# Fitting a minibinder to the strands and loops of CheW

A binder for this site on the chemotaxis protein CheW, from Planctomycetia, has a mixed surface to cover. Valines and prolines offer greasy patches, but they lie among acidic side chains and exposed loop backbone. The chemical problem is to bury the first kind of surface without stranding polar groups that would otherwise bond to water.

The target sequence: MTTTTQTPAESKSSAAITLATFYVDNMLFGVNIDVVQEINRLSDVTEVPHSPSSVRGVINLRGEVVTVVDLRSLLGMKRREIESDCRCVVIHSQDELIGVLVDQIADTLSVPQSKIDPPPANIDGIEGQYFRGVHTLDSGVVILLDVQQLLEAN

The starting binder, 64 residues long: MEKYIRKLEKSIKMLEKVVLRFYLMVPDRNSEEVKKEFLEFYLKMKPSLTEYQFNEYIKYILNQ

Here is the predicted structure of the unmutated complex.
């Protein structure tokens, strides 16, 4: 048996993820871009009876009803009246959809999995039940959101 | 026609999931007021069907 070791092909597909990023206030959040279906301006929102304050309502997205949550409210951040320039990030997993209302879209980022640290328990007074990790940039941090937790809670 | 009916079924199922999710969050959900509010929400959001479309949808459901 020859022990001529052919170098196994490196699995480069598992080394990094690409994040879609967005701001709420001065905090930068991200999700794996593969779960982002589209990004729209919010319109024609129908309120859901008795819904939590974090739920802005539902929209009809090409015949499908999609719940829209206000990320600021969901995270317990200080309230602000921001309506006209917000964006709705439509996220999917396993045939479930959720719309996440954010202040502003930012750049995409490619982040090695090894550089994603566990989230701190608290960031700026915001408890981290919806955080999956953090990544440090030269300009600050990006907070990775837990998509499954967003879908399950809302 | 079959493709349209499947799309309609998907839309109705998604609406039902949303209604149920939020309805079950309401502590006094058995009150007639809460039931009426969710019925009105459902009717507002459900697809509008012609008589023909409704009949085709019912045929599809009964053949499942």
């Amino acid at each position: 048996m020859t022990t001529t070791t052919q170098t196994p092909a490196e699995s480069k597909s598992s080394a990094a993820i690409t994040l879609a990023t967005f701001y709420v206030d001065n905090m930068l959040f991200g999700v794996n871009i593969d779960v982002v279906q589209e990004i729209n301006r919010l319109s024609d929102v129908t309120e859901v009876p008795h819904s939590p304050s974090s739920v802005r309502g539902v929209i009809n997205l090409r015949g499908e009803v999609v719940t829209v949550v206000d990320l600021r409210s969901l995270l317990g951040m200080k309230r602000r009246e921001i309506e006209s320039d917000c964006r709705c990030v439509v996220i999917h997993s396993q045939d479930e959809l959720i719309g996440v209302l954010v202040d502003q879209i930012a750049d995409t980022l490619s982040v090695p999995q090894s550089k994603i640290d566990p989230p701190p328990a608290n960031i700026d007074g915001i408890e981290g039940q919806y955080f999956r990790g953090v990544h440090t940039l030269d300009s600050g941090v990006v907070i990775l959101l837990d998509v499954q937790q967003l879908l399950e809670a809302n | 026609m079959e493709k349209y009916i499947r799309k309609l079924e998907k839309s109705i199922k998604m609406l039902e999931k949303v209604v149920l999710r939020f309805y079950l969050m309401v502590p006094d959900r058995n009150s007639e007021e809460v039931k009426k509010e969710f019925l009105e929400f459902y009717l507002k959001m459900k697809p509008s069907l012609t008589e023909y479309q409704f009949n085709e949808y019912i045929k599809y459901i009964l053949n499942q």

The binder meets the site with two helices and the loop between them. Each variant is built on the best design so far, called the reference, and compared with it. All structures here are predicted, and every binding outcome is computed from them rather than measured.

## Helix 1 beside the target's V65

The first variant is M14→R/L39→K/F54→Y. The binder's M14, on helix 1, only grazes target E64 and V65, while L39 and F54 on helix 2 have no lasting contact. After these swaps, the binder is predicted to hold the target more tightly, and the variant becomes the reference. R14 forms a salt bridge with target E64 and a hydrogen bond to the D95 backbone, and binder S48 and L49 gain contacts around target N60. K39 and Y54 stay out of contact. Arginine looks well suited to this acidic corner, though the swaps arrive together and none can claim the credit alone.

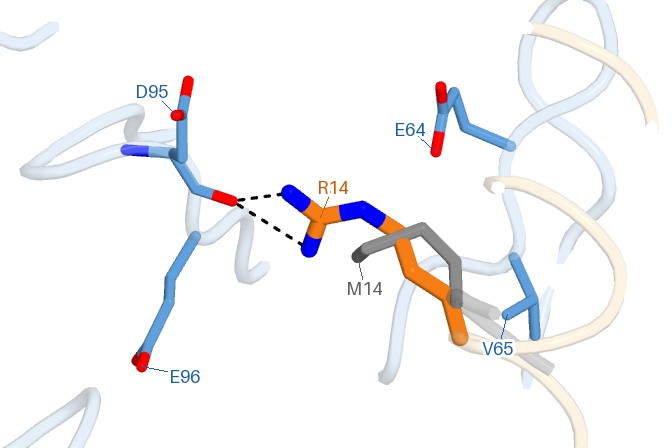
M14→R near target E64, V65, D95 and E96, with the old side chain gray, the new one orange and the target's residues blue. The close-ups each come from a single predicted structure, whose polar contacts are dashed; the text counts only contacts that most of the models share.

Next is V18→T, at a helix 1 valine that lightly touches target V58, V65 and T67. This variant's predicted binding underperforms the reference. Threonine still brushes V58 and T67. It has nearly the shape of valine, so the likely cost is a hydroxyl in largely nonpolar surroundings.

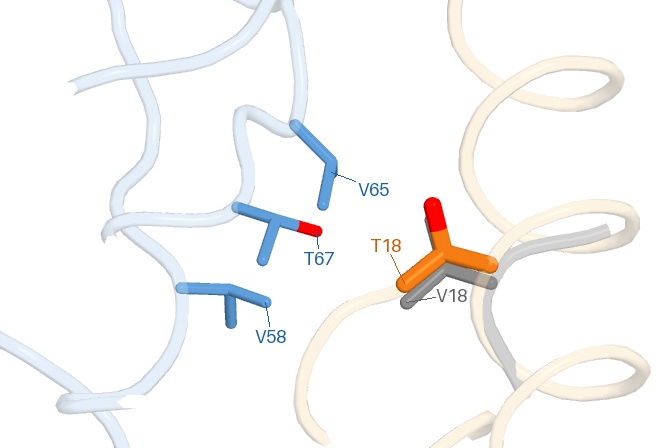
V18→T beside target V58, V65 and T67.

R14→Q replaces the arginine that bonds to target E64 and the D95 backbone. Given this swap, the model expects greatly diminished binding. Glutamine rests against target V65 but makes neither bond, and binder F22, E37 and L49 each lose some packing. Arginine's charge and reach probably both matter here.

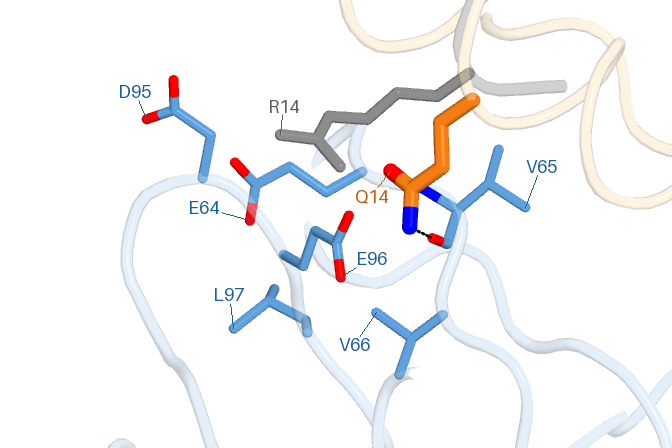
R14→Q among target E64, V65, D95 and E96.

## The target's T46 to H50 stretch and the helices around it

In V26→L/F41→V/K44→E, the binder's loop residue V26 starts against target H50. On helix 2, F41 covers target T46, V48, P49 and V58, and K44 leans on T46. Put simply, these swaps are predicted to make the binder stick far less tightly. The model finds no trustworthy placement for it, so there are no new contacts to read. Valine cannot cover what a phenyl ring does, but any of the swaps could contribute.

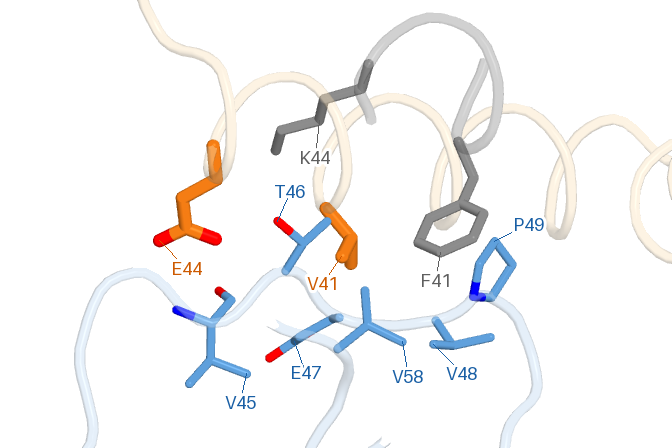
F41→V and K44→E near target T46, V48, P49 and V58, with the variant laid onto the earlier design's pose.

S11→L/M25→L/F41→W changes the same phenylalanine along with two helix 1 residues. Binder S11 hydrogen bonds to the backbone of target G63, and M25 has no consistent contact in the reference. If these swaps were made, binding would probably be severely compromised. Again the predicted position is unreliable. Leucine lacks serine's hydroxyl and tryptophan may crowd the space around F41, but those effects cannot be separated.

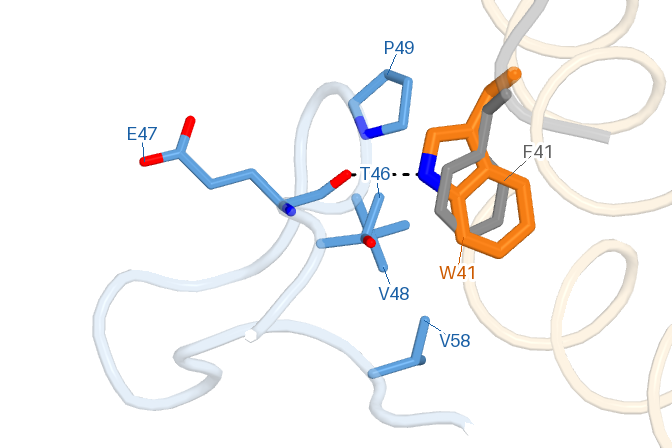
F41→W beside target T46, V48, P49 and V58.

L15→V shortens a helix 1 leucine that just reaches target V65. Should the binder carry it, its predicted affinity will fall sharply. Valine still grazes V65, and binder M45 now packs there, but S48 and L49 lose contacts with target N60, and F22 leaves target P52. The local contact hardly explains so large a drop. Valine is a poorer helix former than leucine and may disturb how the helices sit together.

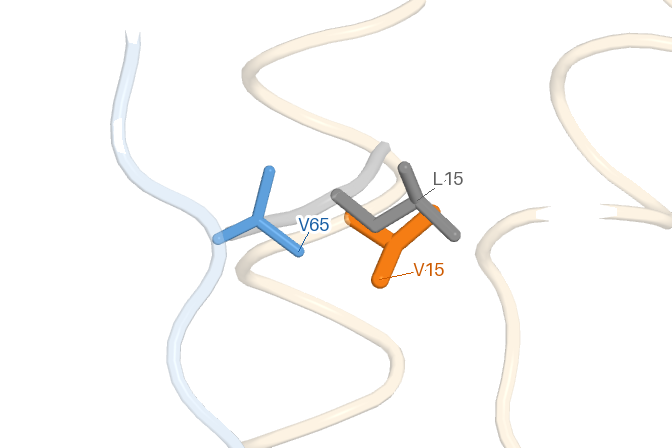
L15→V next to target V65.

K44→E now comes alone, reversing the charge of the binder lysine that lies on target T46. After this swap, the binder is expected to hold on far more loosely. Glutamate scarcely reaches T46, and binder L49 loses its packing on target N60, E64 and V65. A shorter, negative side chain may be a poor match for a loop that also carries E47. This swap could have been enough to weaken the earlier variant containing it.

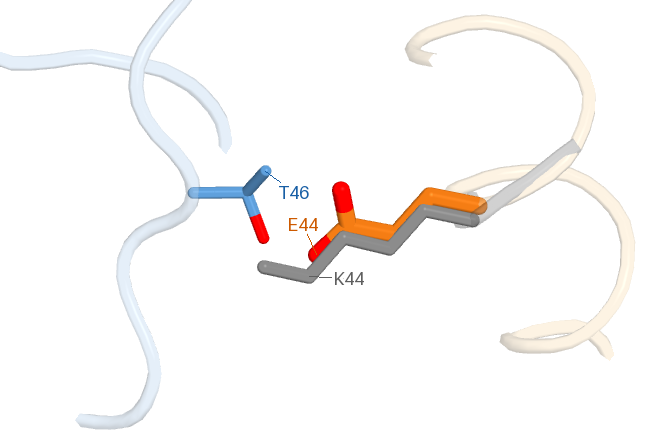
K44→E next to target T46.

R21→L/F41→L/L49→A spans both helices. Binder R21 packs against target N154 and bonds to its backbone, F41 covers the patch around target V48, and L49 lies across target N60, G63, E64 and V65. This variant's computed binding falls far short of the reference, and no dependable pose emerges. Removing a hydrogen bond donor while shrinking two hydrophobic side chains plausibly takes away too much, though the share of each is unknown.

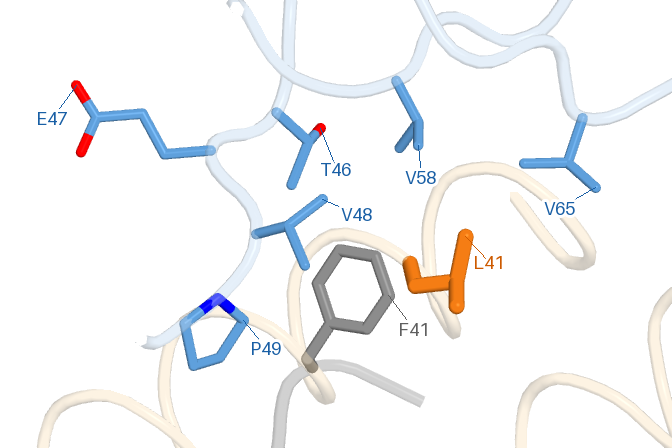
F41→L near target T46, V48, P49 and V58, with the variant laid onto the earlier design's pose.

## Helix 1 from target D95 to P52

The next variant is K10→R/F22→K/V34→I. Binder K10 skims target E64 and D95, F22 spreads over target V48, S51, P52, V55 and T67, and V34 on helix 2 meets target H50. Given these swaps, the model expects much weaker binding. It cannot place the binder with confidence. The two other swaps are conservative, so suspicion falls on F22→K, which brings a charge to a mostly nonpolar patch, but it is not tested alone.

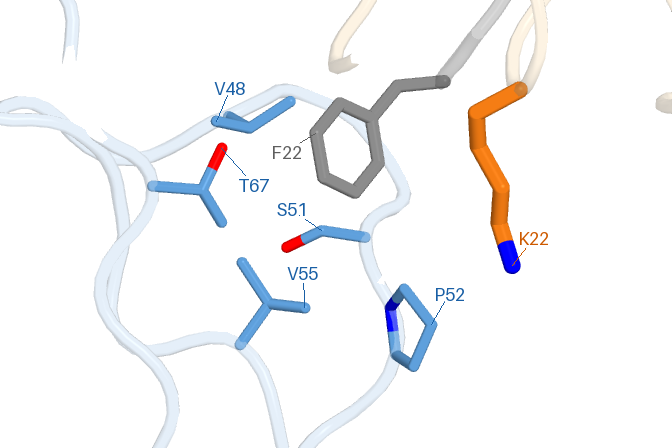
F22→K near target V48, P52, V55 and T67, with the variant laid onto the earlier design's pose.

K10→Q removes the charge from the binder lysine at the fringe of target E64 and D95. In short, the binder is predicted to stick much as before, and the reference stays. Glutamine makes no lasting contact. Unlike R14, this lysine seems too peripheral for its charge to count for much.

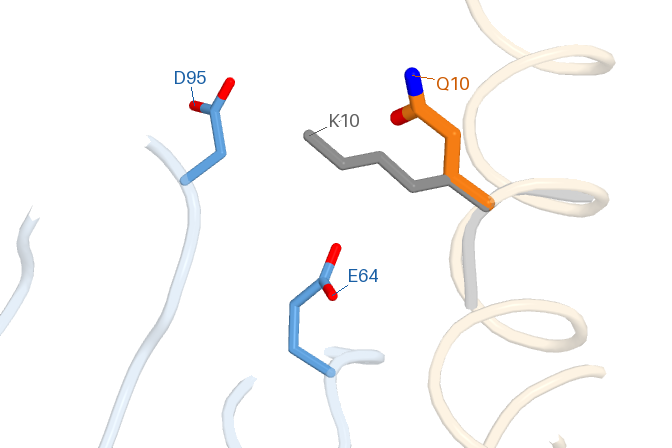
K10→Q near target E64 and D95.

## Helix 2 and the hydrophobic face

T50→V changes a binder residue on helix 2 that has no regular contact with the target. If this swap were made, binding would probably improve, so the variant becomes the reference. Valine does not engage the target either. Elsewhere, binder F41 gains target E47, R14 trades its E64 salt bridge for packing on V65, and L49 leaves E64. These shifts do not clearly explain the gain, which may come indirectly from the binder's own packing.

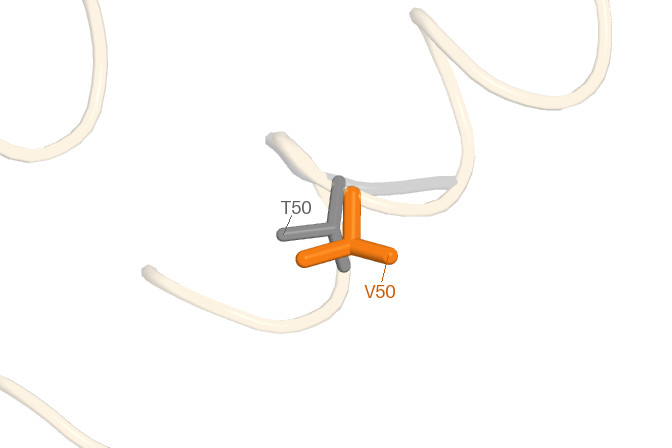
T50→V, with no target residue close enough to be drawn.

V18→A/F22→L/V34→L reshapes the binder's hydrophobic face. V18 grazes target V58, V65 and T67, F22 covers the patch from target V48 to V55 along with T67, and V34 meets target H50. Should the binder carry these swaps, its predicted affinity will hold roughly steady, and they are not kept. L22 packs only on V48, A18 brushes V65, T67 and E96, and L34 keeps H50. Binder S11 and R14 gain bonds to target E64, while E37 and F41 lose some packing. Gains may offset losses, but smaller nonpolar residues at 18 and 22 appear tolerable in this combination.

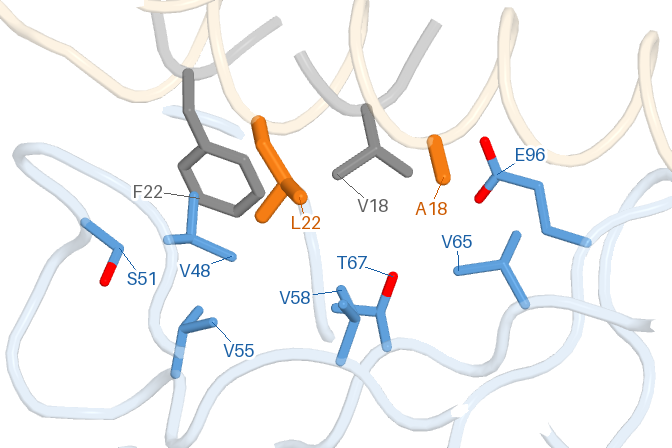
F22→L and V18→A near target V48, V55, V65 and T67.

Q53→F replaces a helix 2 glutamine that only skims target G63. After this swap, the binder is predicted to grip more tightly, and the variant is the new reference. The phenylalanine packs on G63. Glycine has no side chain, so its backbone likely offers a flat surface for the ring to lie against.

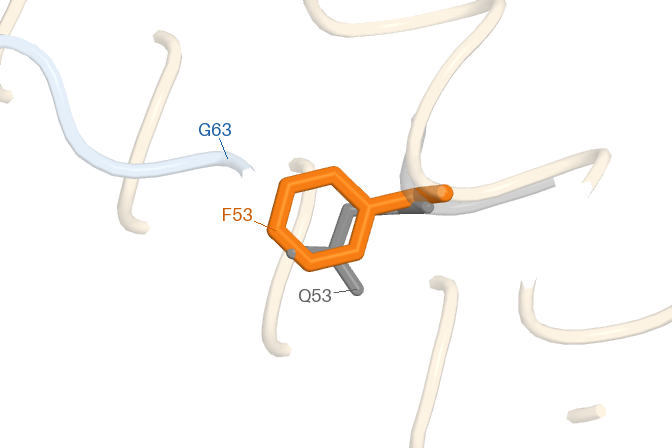
Q53→F beside target G63.

## The target's C terminus and its loops

R21→K alters the binder arginine that now simply packs on N154, the target's last residue. This variant's predicted binding parallels the reference, which is retained. Lysine keeps the packing and hydrogen bonds to the N154 backbone. Either long, basic side chain seems to serve.

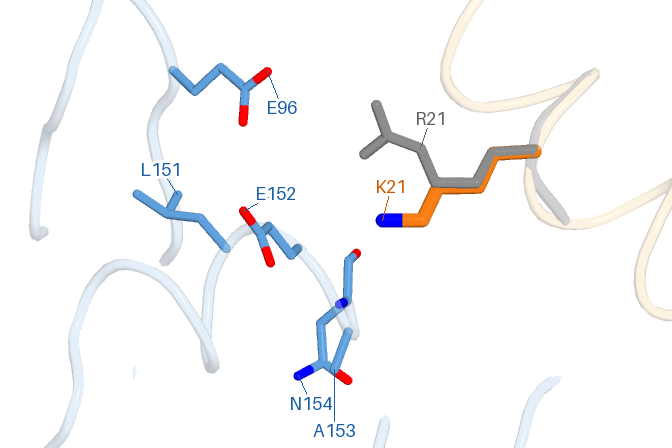
R21→K near target E96, A153 and N154.

F38→W enlarges a helix 2 ring that rests on target P49. Given this swap, the model expects diminished binding. Tryptophan reaches target V48 as well as P49, and binder V18 gains target V58, but F22 loses target T67. The added bulk may nudge neighbors out of place, so extra contact need not mean a better fit.

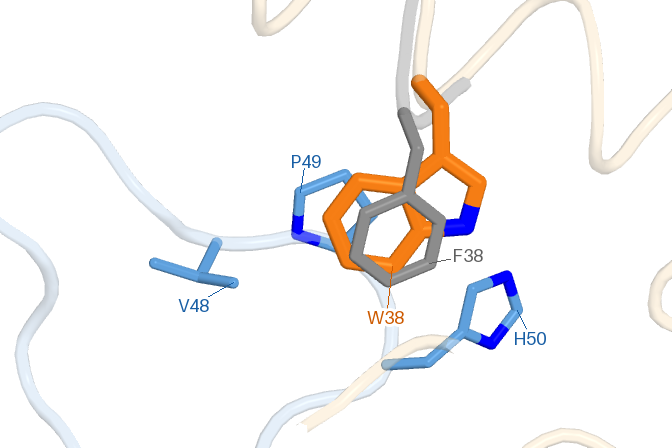
F38→W beside target V48, P49 and H50.

R14→N/R21→S/F22→M changes much of the contact face of helix 1. In the reference, binder R14 packs on target V65 and holds D95 through a salt bridge and a backbone hydrogen bond. R21 touches target N154, and F22 covers its broad patch around target V48. Put simply, the swaps are predicted to make the binder stick less tightly. N14 bonds to the V65 backbone instead of D95, S21 loses touch with the target, and M22 keeps only V48 and V55. The result agrees with R14→Q, though all three swaps give up contacts.

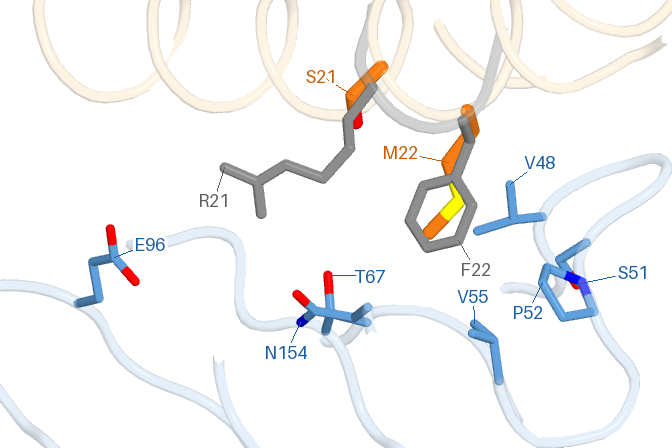
F22→M and R21→S near target V48, P52, V55 and N154.

S11→H replaces the binder serine bonded to the backbone of target G63. If this swap were made, binding would probably suffer. Histidine packs on G63 and E64 and bonds to E64, but the backbone bond is gone. Binder R14 gains an E64 salt bridge and leaves target V65, where V18 now packs. A small hydroxyl may fit this loop better than a bulky ring.

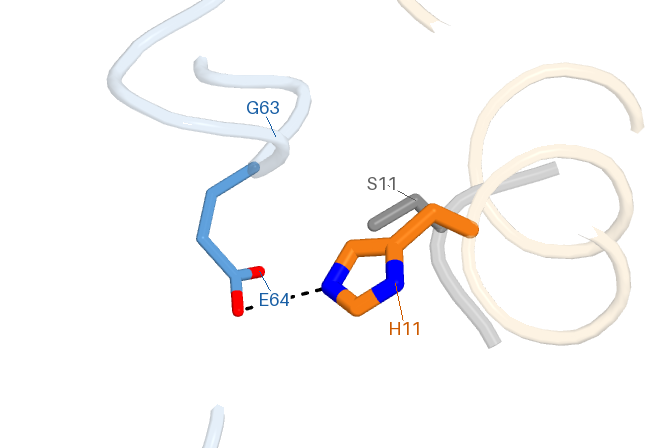
S11→H beside target G63 and E64.

V34→I adds a carbon to the binder valine that meets target H50. Should the binder carry it, its predicted affinity will stay about level, and the reference stands. Isoleucine keeps the same contact. This tolerance suggests that the swap was not the main problem in K10→R/F22→K/V34→I.

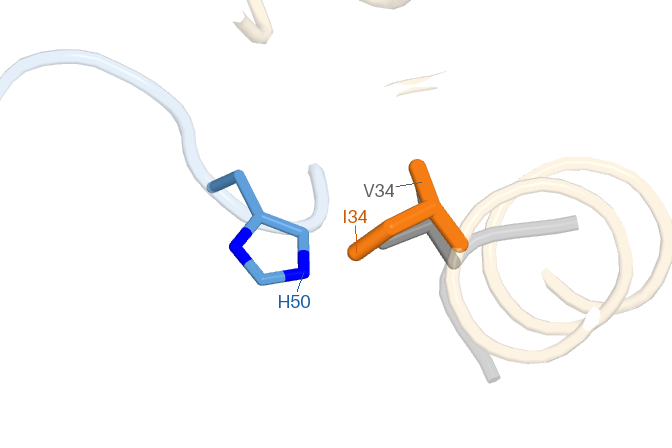
V34→I next to target H50.

## The whole interface

The best design carries M14→R/L39→K/T50→V/Q53→F/F54→Y. It is predicted to bind far better than the starting binder, with a confidently modelled interface.

Its sequence: MEKYIRKLEKSIKRLEKVVLRFYLMVPDRNSEEVKKEFKEFYLKMKPSLVEYFYNEYIKYILNQ

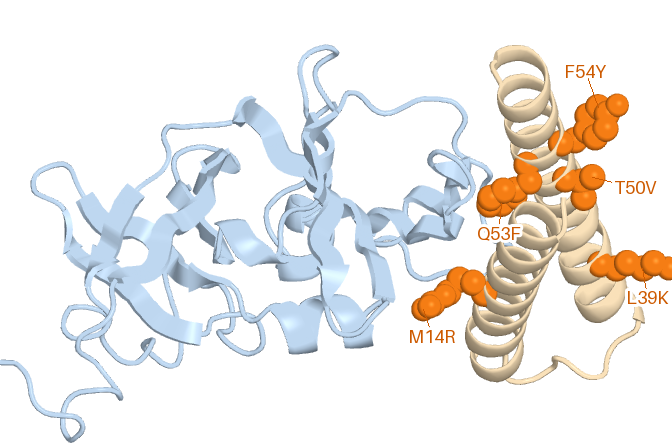
The whole final complex, with the target pale blue, the binder pale orange and the side chains that differ from the start as orange spheres.

The predictions favor a nonpolar center, with binder F22, F38, F41 and M45 covering the surface around target V48, P49, P52 and V58. Position 22 accepts leucine in one combination, while phenylalanine is preferred to tryptophan at 38. Every variant that changes F41 loses its pose, though always alongside other swaps. Leucine is favored at 15 and a small nonpolar residue at 18. Valine or isoleucine serves at 34, beside target H50, which binder E37 hydrogen bonds.

Around that center, the predictions favor arginine at 14 for the acidic corner near target D95, lysine at 44 against T46, and either basic residue at 21. The target's N60 to G63 turn is held by binder S11, S48, L49 and Y52, with phenylalanine favored at 53 over the glycine. Valine at 50 helps without touching the target. The swaps to avoid are those that put an acid at 44, glutamine at 14, valine at 15, a hydroxyl at 18, extra bulk at 11 or 38, and probably a charge at 22.